Tuning a minibinder against a YceI-like protein

The target is a lipid/polyisoprenoid-binding YceI-like domain-containing protein from an unclassified Chloroflexota bacterium, possibly just one domain of it: MSPTPTPAASSSGTGVTTTSGDWVVSNTSRATAKVREQLVTVNLPSDAVLVAAGASGSFTLSDDGTFSSDSKITFDLTTLSSDQSQRDQFVKMDTLATRQYPTAQLVPTKVSGLSLPLPASGQFTFTLTGNLTIHGTTKVVTFDVTAQRDAGVLTATATANPSLKFEDFGMSAPSVPLRVLSVVDEIRLSVNLVANGPTT

The starting design is a helical minibinder of 77 residues: DEEEEKEEILEFLMNQFEEAFEIFKELFKKAGKKSPEEYKKFFKEMFEEFEKSFEKYFREFPDLYDVMKEMMEEKLQ

Modelled complex:
Amino acid sequence: MSPTPTPAASSSGTGVTTTSGDWVVSNTSRATAKVREQLVTVNLPSDAVLVAAGASGSFTLSDDGTFSSDSKITFDLTTLSSDQSQRDQFVKMDTLATRQYPTAQLVPTKVSGLSLPLPASGQFTFTLTGNLTIHGTTKVVTFDVTAQRDAGVLTATATANPSLKFEDFGMSAPSVPLRVLSVVDEIRLSVNLVANGPTT
Amino acid sequence: DEEEEKEEILEFLMNQFEEAFEIFKELFKKAGKKSPEEYKKFFKEMFEEFEKSFEKYFREFPDLYDVMKEMMEEKLQ
């Protein structure tokens, strides 16, 4: 028995049981951030779309809708990429400071609106609450999730709602001399998660 | 280390300045102002905006400012 049952999950409540087992995050998972901007050379506002890869981590969900204390999902921000390498350089160097803060981490804490124990297959819509750390700042974030489970594979699309703000994470919205007229202080974050776990 | 970080910041600043310079040339061309005196005036204003935008890096590594100013002066020639 490689993993010890999640004894930390019982510290806050008697009778907490594991139901969905341990899920391991696949590196095929992606985090996408969309930011509305007005560029000097473009007549209309447009979205900057940035994608992070290098996903890793694991999580364990209990029947009471809470996660084990060691549950964590990580993305490598040095992989961040968009359709413009100059935007990528600016965001990594200046906005996110990835030399100092190379990862984004999500510590999931609870789900709501999800029937548990989770069936071995099916599609589920629910809300996930977790602690998101980027740029050295941690904030409670809520996601609207649609997930599918089949044959031990969990796939999910999670969308932050409300959207995030640069200021909440100690960042400044990107200000690029002569290229960017304005950037809306809103980060529309989504995650396409793939995780492997129990088949039953 | 600090030397590696400083080199990365310098490369970053040089790339940002080159992009700003290319955009400046396009904006100046479209504005229809053609005298050398007008060009120098607006180019120096662009560099002042660049200085303000990247002030935190110049505070951390003041000698990078001298490098960037030298680069700006080379573009004026």
């Amino acid at each position: 028995m490689s993993p010890t049952p999640t004894p930390a999950a019982s510290s806050s409540g008697t009778g907490v049981t594991t139901t969905s087992g341990d899920w391991v995050v696949s590196n095929t998972s992606r985090a996408t951030a969309k930011v509305r901007e007005q560029l000097v050379t473009v007549n209309l506002p447009s979205d900057a779309v940035l994608v992070a890869a290098g996903a890793s981590g694991s999580f364990t969900l209990s029947d009471d809708g809470t996660f084990s204390s060691d549950s964590k999902i990580t993305f490598d921000l040095t992989t961040l990429s968009s359709d413009q390498s100059q935007r990528d350089q600016f965001v990594k160097m200046d906005t996110l400071a990835t030399r100092q803060y190379p990862t984004a981490q999500l510590v999931p804490t609870k789900v709501s609106g999800l029937s548990l124990p989770l069936p071995a297959s099916g599609q589920f819509t629910f809300t996930l609450t977790g602690n998101l750390t980027i740029h050295g700042t941690t904030k409670v974030v809520t996601f609207d999730v649609t997930a599918q489970r089949d044959a031990g594979v969990l796939t999910a699309t999670a969308t932050a709602n409300p959207s995030l703000k640069f200021e909440d994470f100690g960042m400044s919205a990107p200000s690029v001399p002569l290229r960017v007229l304005s950037v809306v202080d809103e980060i529309r974050l989504s995650v396409n998660l793939v995780a492997n776990g129990p088949t039953t | 280390d600090e030397e590696e970080e400083k080199e990365e910041i310098l490369e970053f600043l040089m790339n940002q300045f080159e992009e700003a310079f290319e955009i400046f040339k396009e904006l100046f061309k479209k504005a229809g102002k053609k005298s050398p005196e007008e060009y120098k005036k607006f180019f120096k204003e662009m560099f002042e905006e660049f200085e303000k935008s990247f002030e935190k890096y110049f505070r951390e590594f003041p000698d990078l400012y001298d490098v960037m100013k030298e680069m700006m002066e080379e573009k004026l020639q």

The target's site combines helical residues (Q86, Q89, F90, M93 and D94) with loop residues (V40, R99 and V176 through R179). The binder meets it mainly with its first two helices. All structures and binding effects here are computed, not measured.

1. Q: How does the F54Y variant bind compared with the starting design? A: It is predicted to bind about as well. On the binder's second helix, F54 rests against the target's F90 and P177. Tyrosine keeps the ring and the same partners, and its added hydroxyl brings no apparent benefit. The starting design stays.

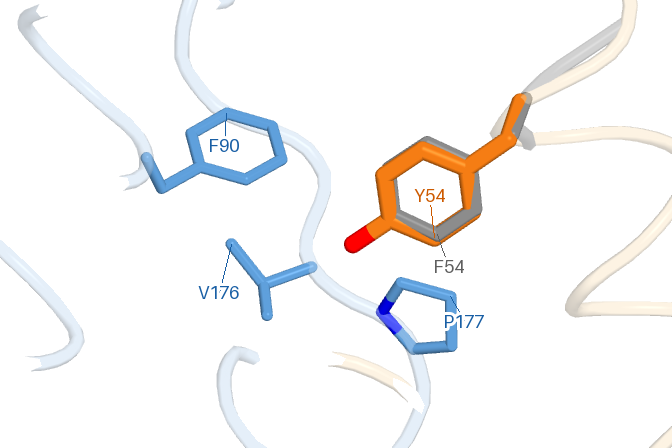
F54Y beside the target's F90, V176 and P177, with the old side chain in gray, the new one in orange and target residues in blue. Here and below, any dashes link polar atoms that lie close in one sampled model; the text goes by what most predictions agree on, which may be fewer bonds.

2. Q: Is the effect of E19D on affinity enhancing, neutral or detrimental? A: Enhancing, the prediction says. On the first helix, both acids lie against the target's Q86 and form a salt bridge with its R179. Aspartate is one carbon shorter, so it may hold that bridge with less flexibility to give up. Elsewhere, binder E49 gains contact with target L178, while binder I23 loses R179. E19D is carried forward into the best design so far.

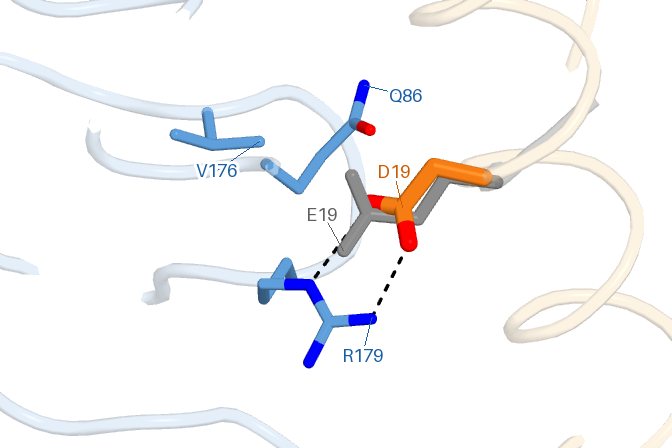
E19D with the target's Q86, V176 and R179.

3. Q: Does E5D/Q16L improve or worsen binding? A: Neither; it looks neutral in the model. Both positions are on the first helix. D5 forms a salt bridge with the target's R99, which E5 simply leaned on, but binder D1 loses its backbone hydrogen bond to that arginine. L16 gives up glutamine's contact with target F90 and only grazes Q86, Q89 and V176. Gains and losses may cancel, and neither change is kept.

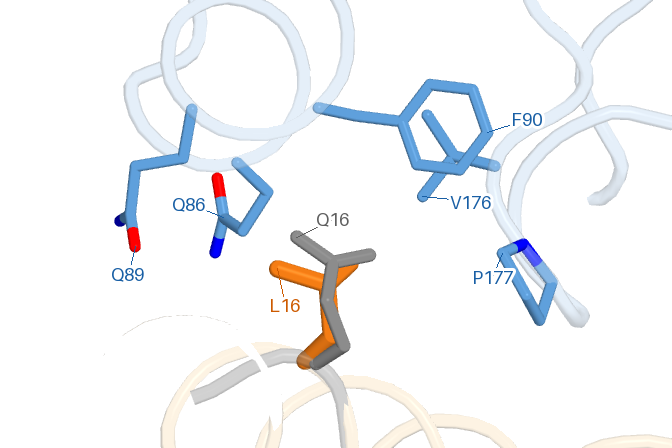
Q16L with the target's Q86, Q89, F90, V176 and P177.

4. Q: In the computational model, does F12L tighten or loosen the complex? A: It loosens it. F12, on the first helix, spans the target's Q89, F90 and M93. Leucine retains Q89 and M93 but no longer reaches F90, so the broad aromatic ring probably covers this patch better. Binder A20 and F50 pick up target L178 and P177 respectively, while E49 loses L178, and the reshuffle does not make up the difference. F12 stays.

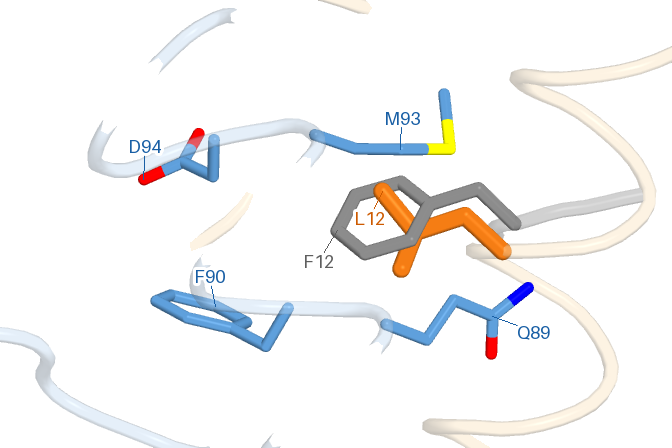
F12L with the target's Q89, F90, M93 and D94.

5. Q: What does Q16M/F54Y do to binding? A: It enhances predicted binding. Binder Q16 leaned on the target's F90, whereas M16 settles against Q86 and Q89 as well. A flexible, nonpolar chain plausibly follows this surface well. Y54 keeps target F90 and P177, and binder A20 replaces E49 against target L178. F54Y was neutral on an earlier design, which hints at methionine as the contributor, but Q16M is not tested alone. Both changes join E19D in the best design so far.

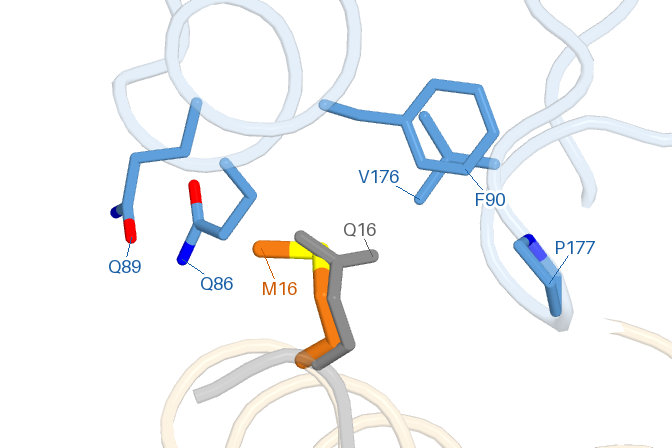
Q16M with the target's Q86, Q89, F90, V176 and P177.

6. Q: How does the D1S/V67I variant compare with the best design so far? A: Its computed binding is about the same. The binder's first residue makes a backbone hydrogen bond to the target's R99, and serine preserves it. Position 67, on the third helix, has no lasting contact with the target as either valine or isoleucine. Neither change is kept.

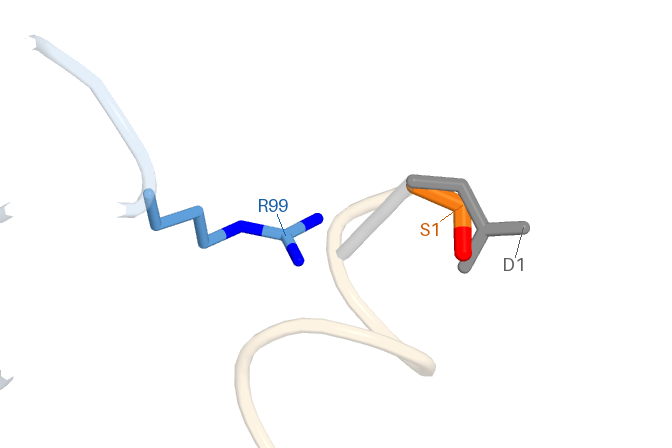
D1S with the target's R99.

7. Q: Would you class M14K/V67I as enhancing, neutral or detrimental? A: Neutral, by prediction. Neither position 14 on the first helix nor position 67 on the third steadily touches the target, before or after, so the new charge and extra bulk seem to have little to act on. Binder E49 regains target L178 without a clear benefit. Both changes are set aside.

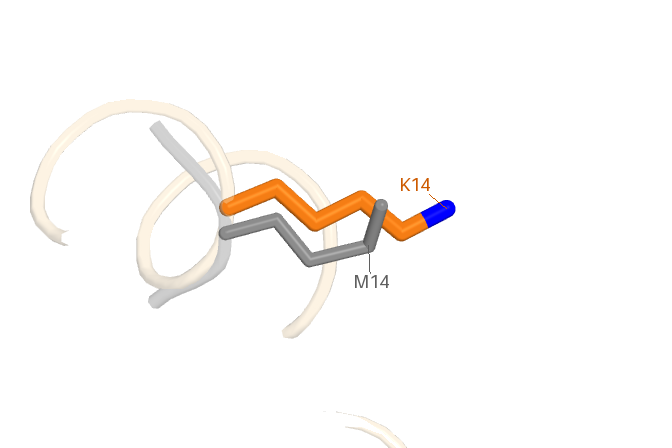
M14K, with no target residue close enough to be drawn.

8. Q: Can you tell me whether D1N/D19N improves or worsens binding? A: It worsens it in the model. Binder N1 retains the backbone hydrogen bond to the target's R99. N19 still lies against target Q86 but loses its hydrogen bond there, and the salt bridge with R179 becomes a hydrogen bond from an uncharged amide. Losing the charge at 19 is the likelier cause, although both changes remove an acid and are not separated. Neither is kept.

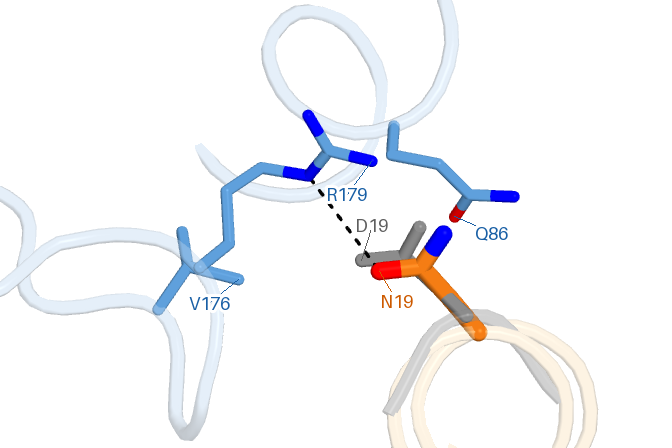
D19N with the target's Q86, V176 and R179.

9. Q: Does Y57Q tighten or loosen the modelled complex? A: It loosens it greatly. Y57, on the second helix, hydrogen bonds to the target's D94. Glutamine can also donate hydrogen bonds, but here it only brushes D94, and neighboring binder K56 loses its salt bridge to the same aspartate. Tyrosine's reach and rigidity appear to support this whole polar cluster. Y57 stays.

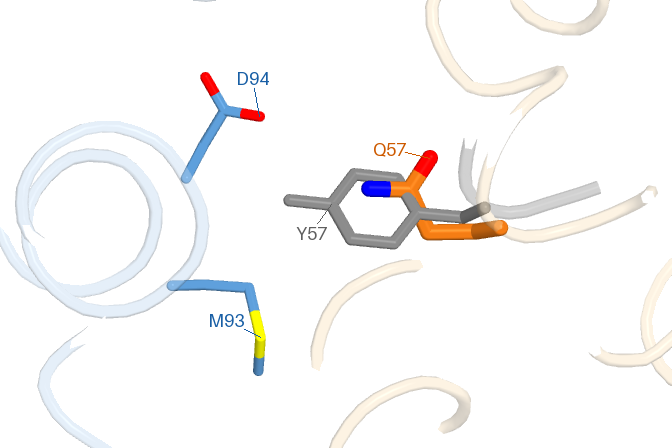
Y57Q with the target's M93 and D94.

10. Q: What does M46L/Y54A do to the binder's hold on the target? A: It impairs predicted binding. On the second helix, L46 meets the target's L178 just as methionine did. A54, stripped of its ring, loses target F90 and P177. Binder M16 and A20 now touch P177, but M16 lets go of target Q86 and Q89. The gap left by the ring is a plausible cause, though a cost from M46L cannot be excluded. Both changes are dropped.

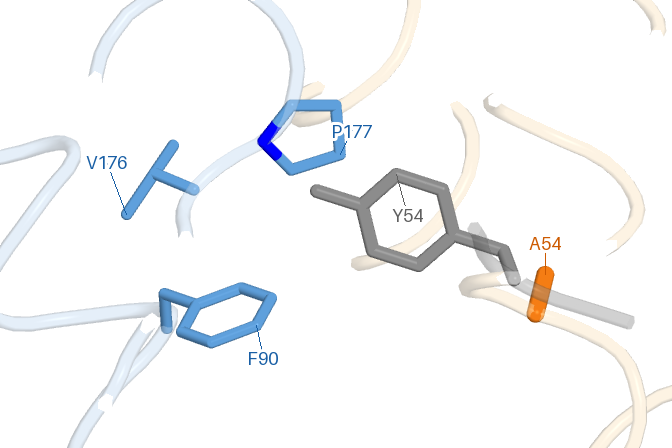
Y54A with the target's F90, V176 and P177.

11. Q: How does the M16F/Y54F variant bind relative to the best design so far? A: More weakly, according to the model. Binder F16 keeps the target's Q86, Q89 and F90 and adds V176, while F54 keeps F90 and P177. However, binder N15 loses target Q89, and A20 loses L178. A stiff ring at 16 may nudge the first helix out of position. The earlier tie between F54 and Y54 fits that reading without proving it. M16 and Y54 stay.

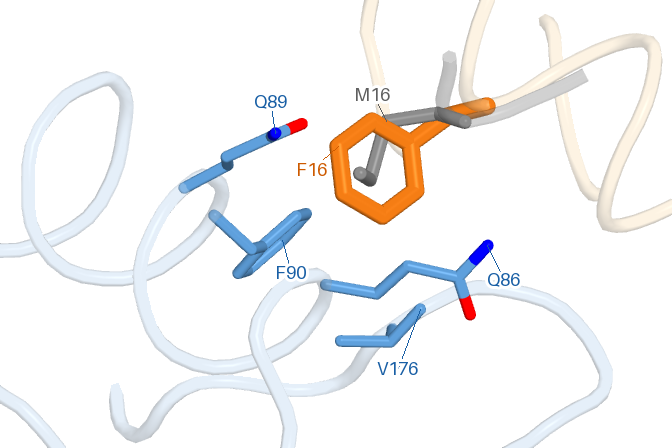
M16F with the target's Q86, Q89, F90 and V176.

12. Q: Is E26A enhancing, neutral or detrimental for affinity? A: It is predicted to be neutral. Position 26 is on the first helix, but neither glutamate nor alanine holds a contact with the target, so trimming the acid appears to cost nothing and gain nothing. The change is not kept.

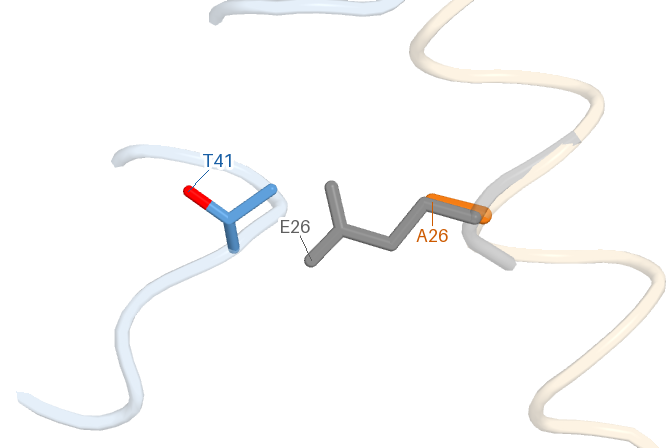
E26A near the target's T41.

13. Q: Does I23E improve or worsen binding to the target? A: It is predicted to worsen it greatly. I23, on the first helix, nestles against the target's L178 and R179. Glutamate forms a salt bridge with R179 but gives up L178, which binder A20 also loses. The new charge pair seems a poor trade for nonpolar cover of that leucine, perhaps partly because binder D19 already pairs with R179. I23 stays.

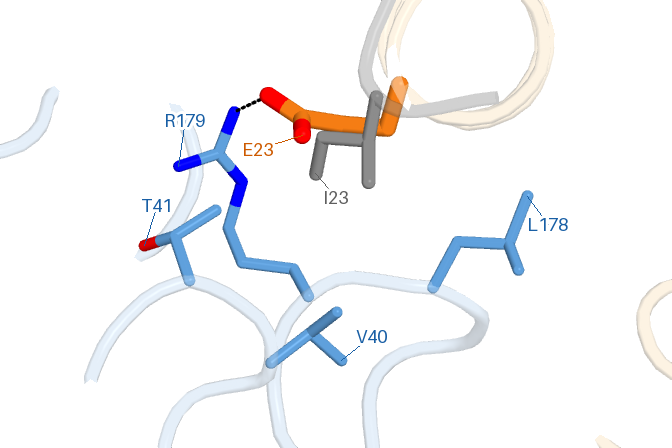
I23E with the target's V40, T41, L178 and R179.

14. Q: In the model, does D1S on its own tighten or loosen the complex? A: Neither; computed binding is about the same. The backbone hydrogen bond to the target's R99 survives again, as it did with asparagine, suggesting that it does not depend on the side chain. Binder I9 gains contact with target M93, to no clear effect. D1 stays.

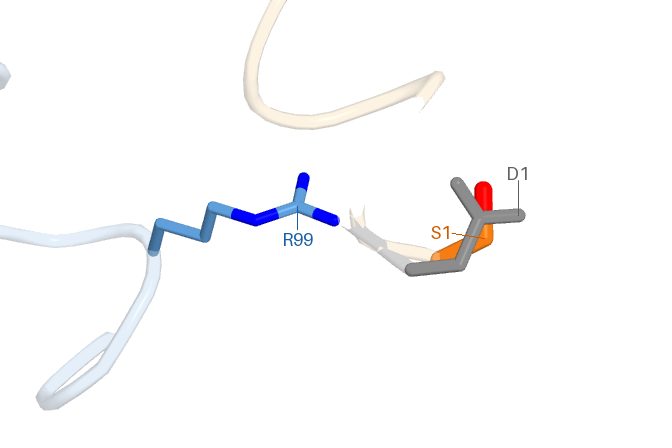
D1S with the target's R99.

15. Q: What does I9V do to binding? A: It leaves predicted binding essentially unchanged. I9, on the first helix, only skims the target's M93, and the smaller valine does likewise, so there is probably little to lose. Binder Y57 picks up M93 without shifting the result. The change is not kept.

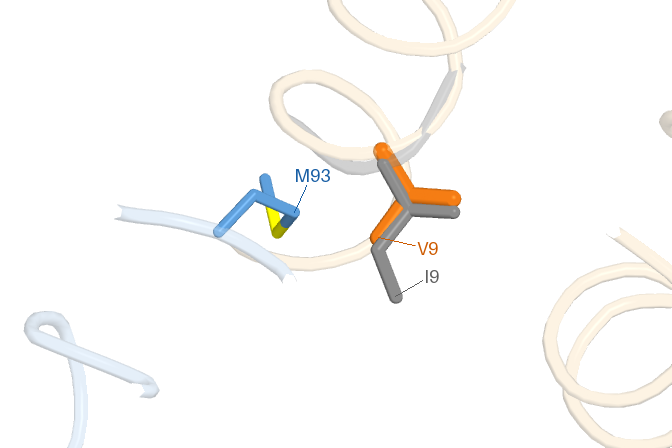
I9V with the target's M93.

16. Q: How does the E8D variant compare with the best design so far? A: It is expected to bind about equally well. Both acids at this first-helix position form a salt bridge with the target's R99, whose long, flexible side chain may accommodate either length. E8 stays.

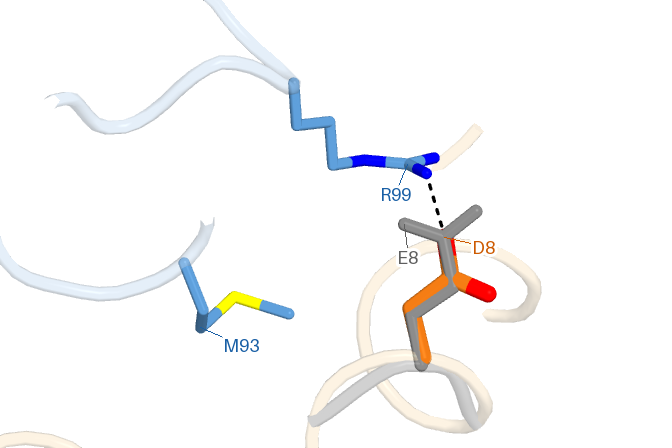
E8D with the target's M93 and R99.

The overall best is design 5, carrying Q16M/E19D/F54Y. It is predicted to bind far better than the start, with a confidently modelled interface: DEEEEKEEILEFLMNMFEDAFEIFKELFKKAGKKSPEEYKKFFKEMFEEFEKSYEKYFREFPDLYDVMKEMMEEKLQ

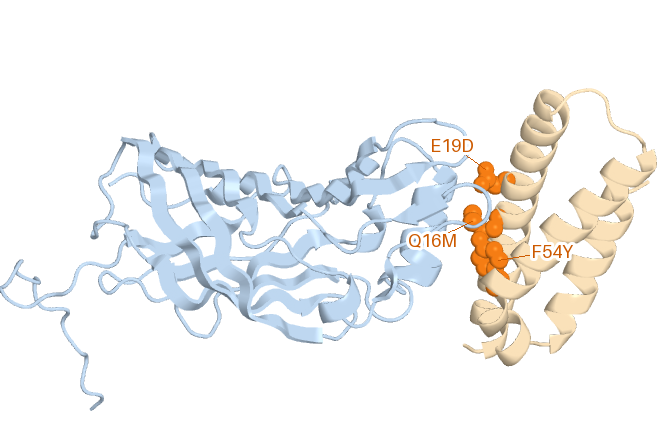
The whole final complex, with the target in pale blue, the binder in pale orange and the side chains that differ from the start as orange spheres.

So what does this target want? The predictions favor nonpolar cover for its F90, M93, P177 and L178. On the binder, that means phenylalanine at 12, isoleucine at 23 and an aromatic ring at 54, where phenylalanine and tyrosine look comparable. Methionine is the best-supported choice at 16, though every change there comes paired with another.

Around that patch, the predictions favor well-placed polar partners: a short acid at binder 19 for the target's R179 and Q86, and tyrosine at 57 alongside K56 for the target's D94. Either acid serves at binder 8 opposite target R99, and binder positions 1, 9, 14, 26 and 67 look tolerant of the changes tried.

The clearest things to avoid, by prediction, are glutamine at binder 57 and glutamate at 23, even though the latter adds a salt bridge. Leucine at 12 is also disfavored. So, on the evidence of paired changes only, are removing the ring at 54, removing the charge at 19 and putting phenylalanine at 16.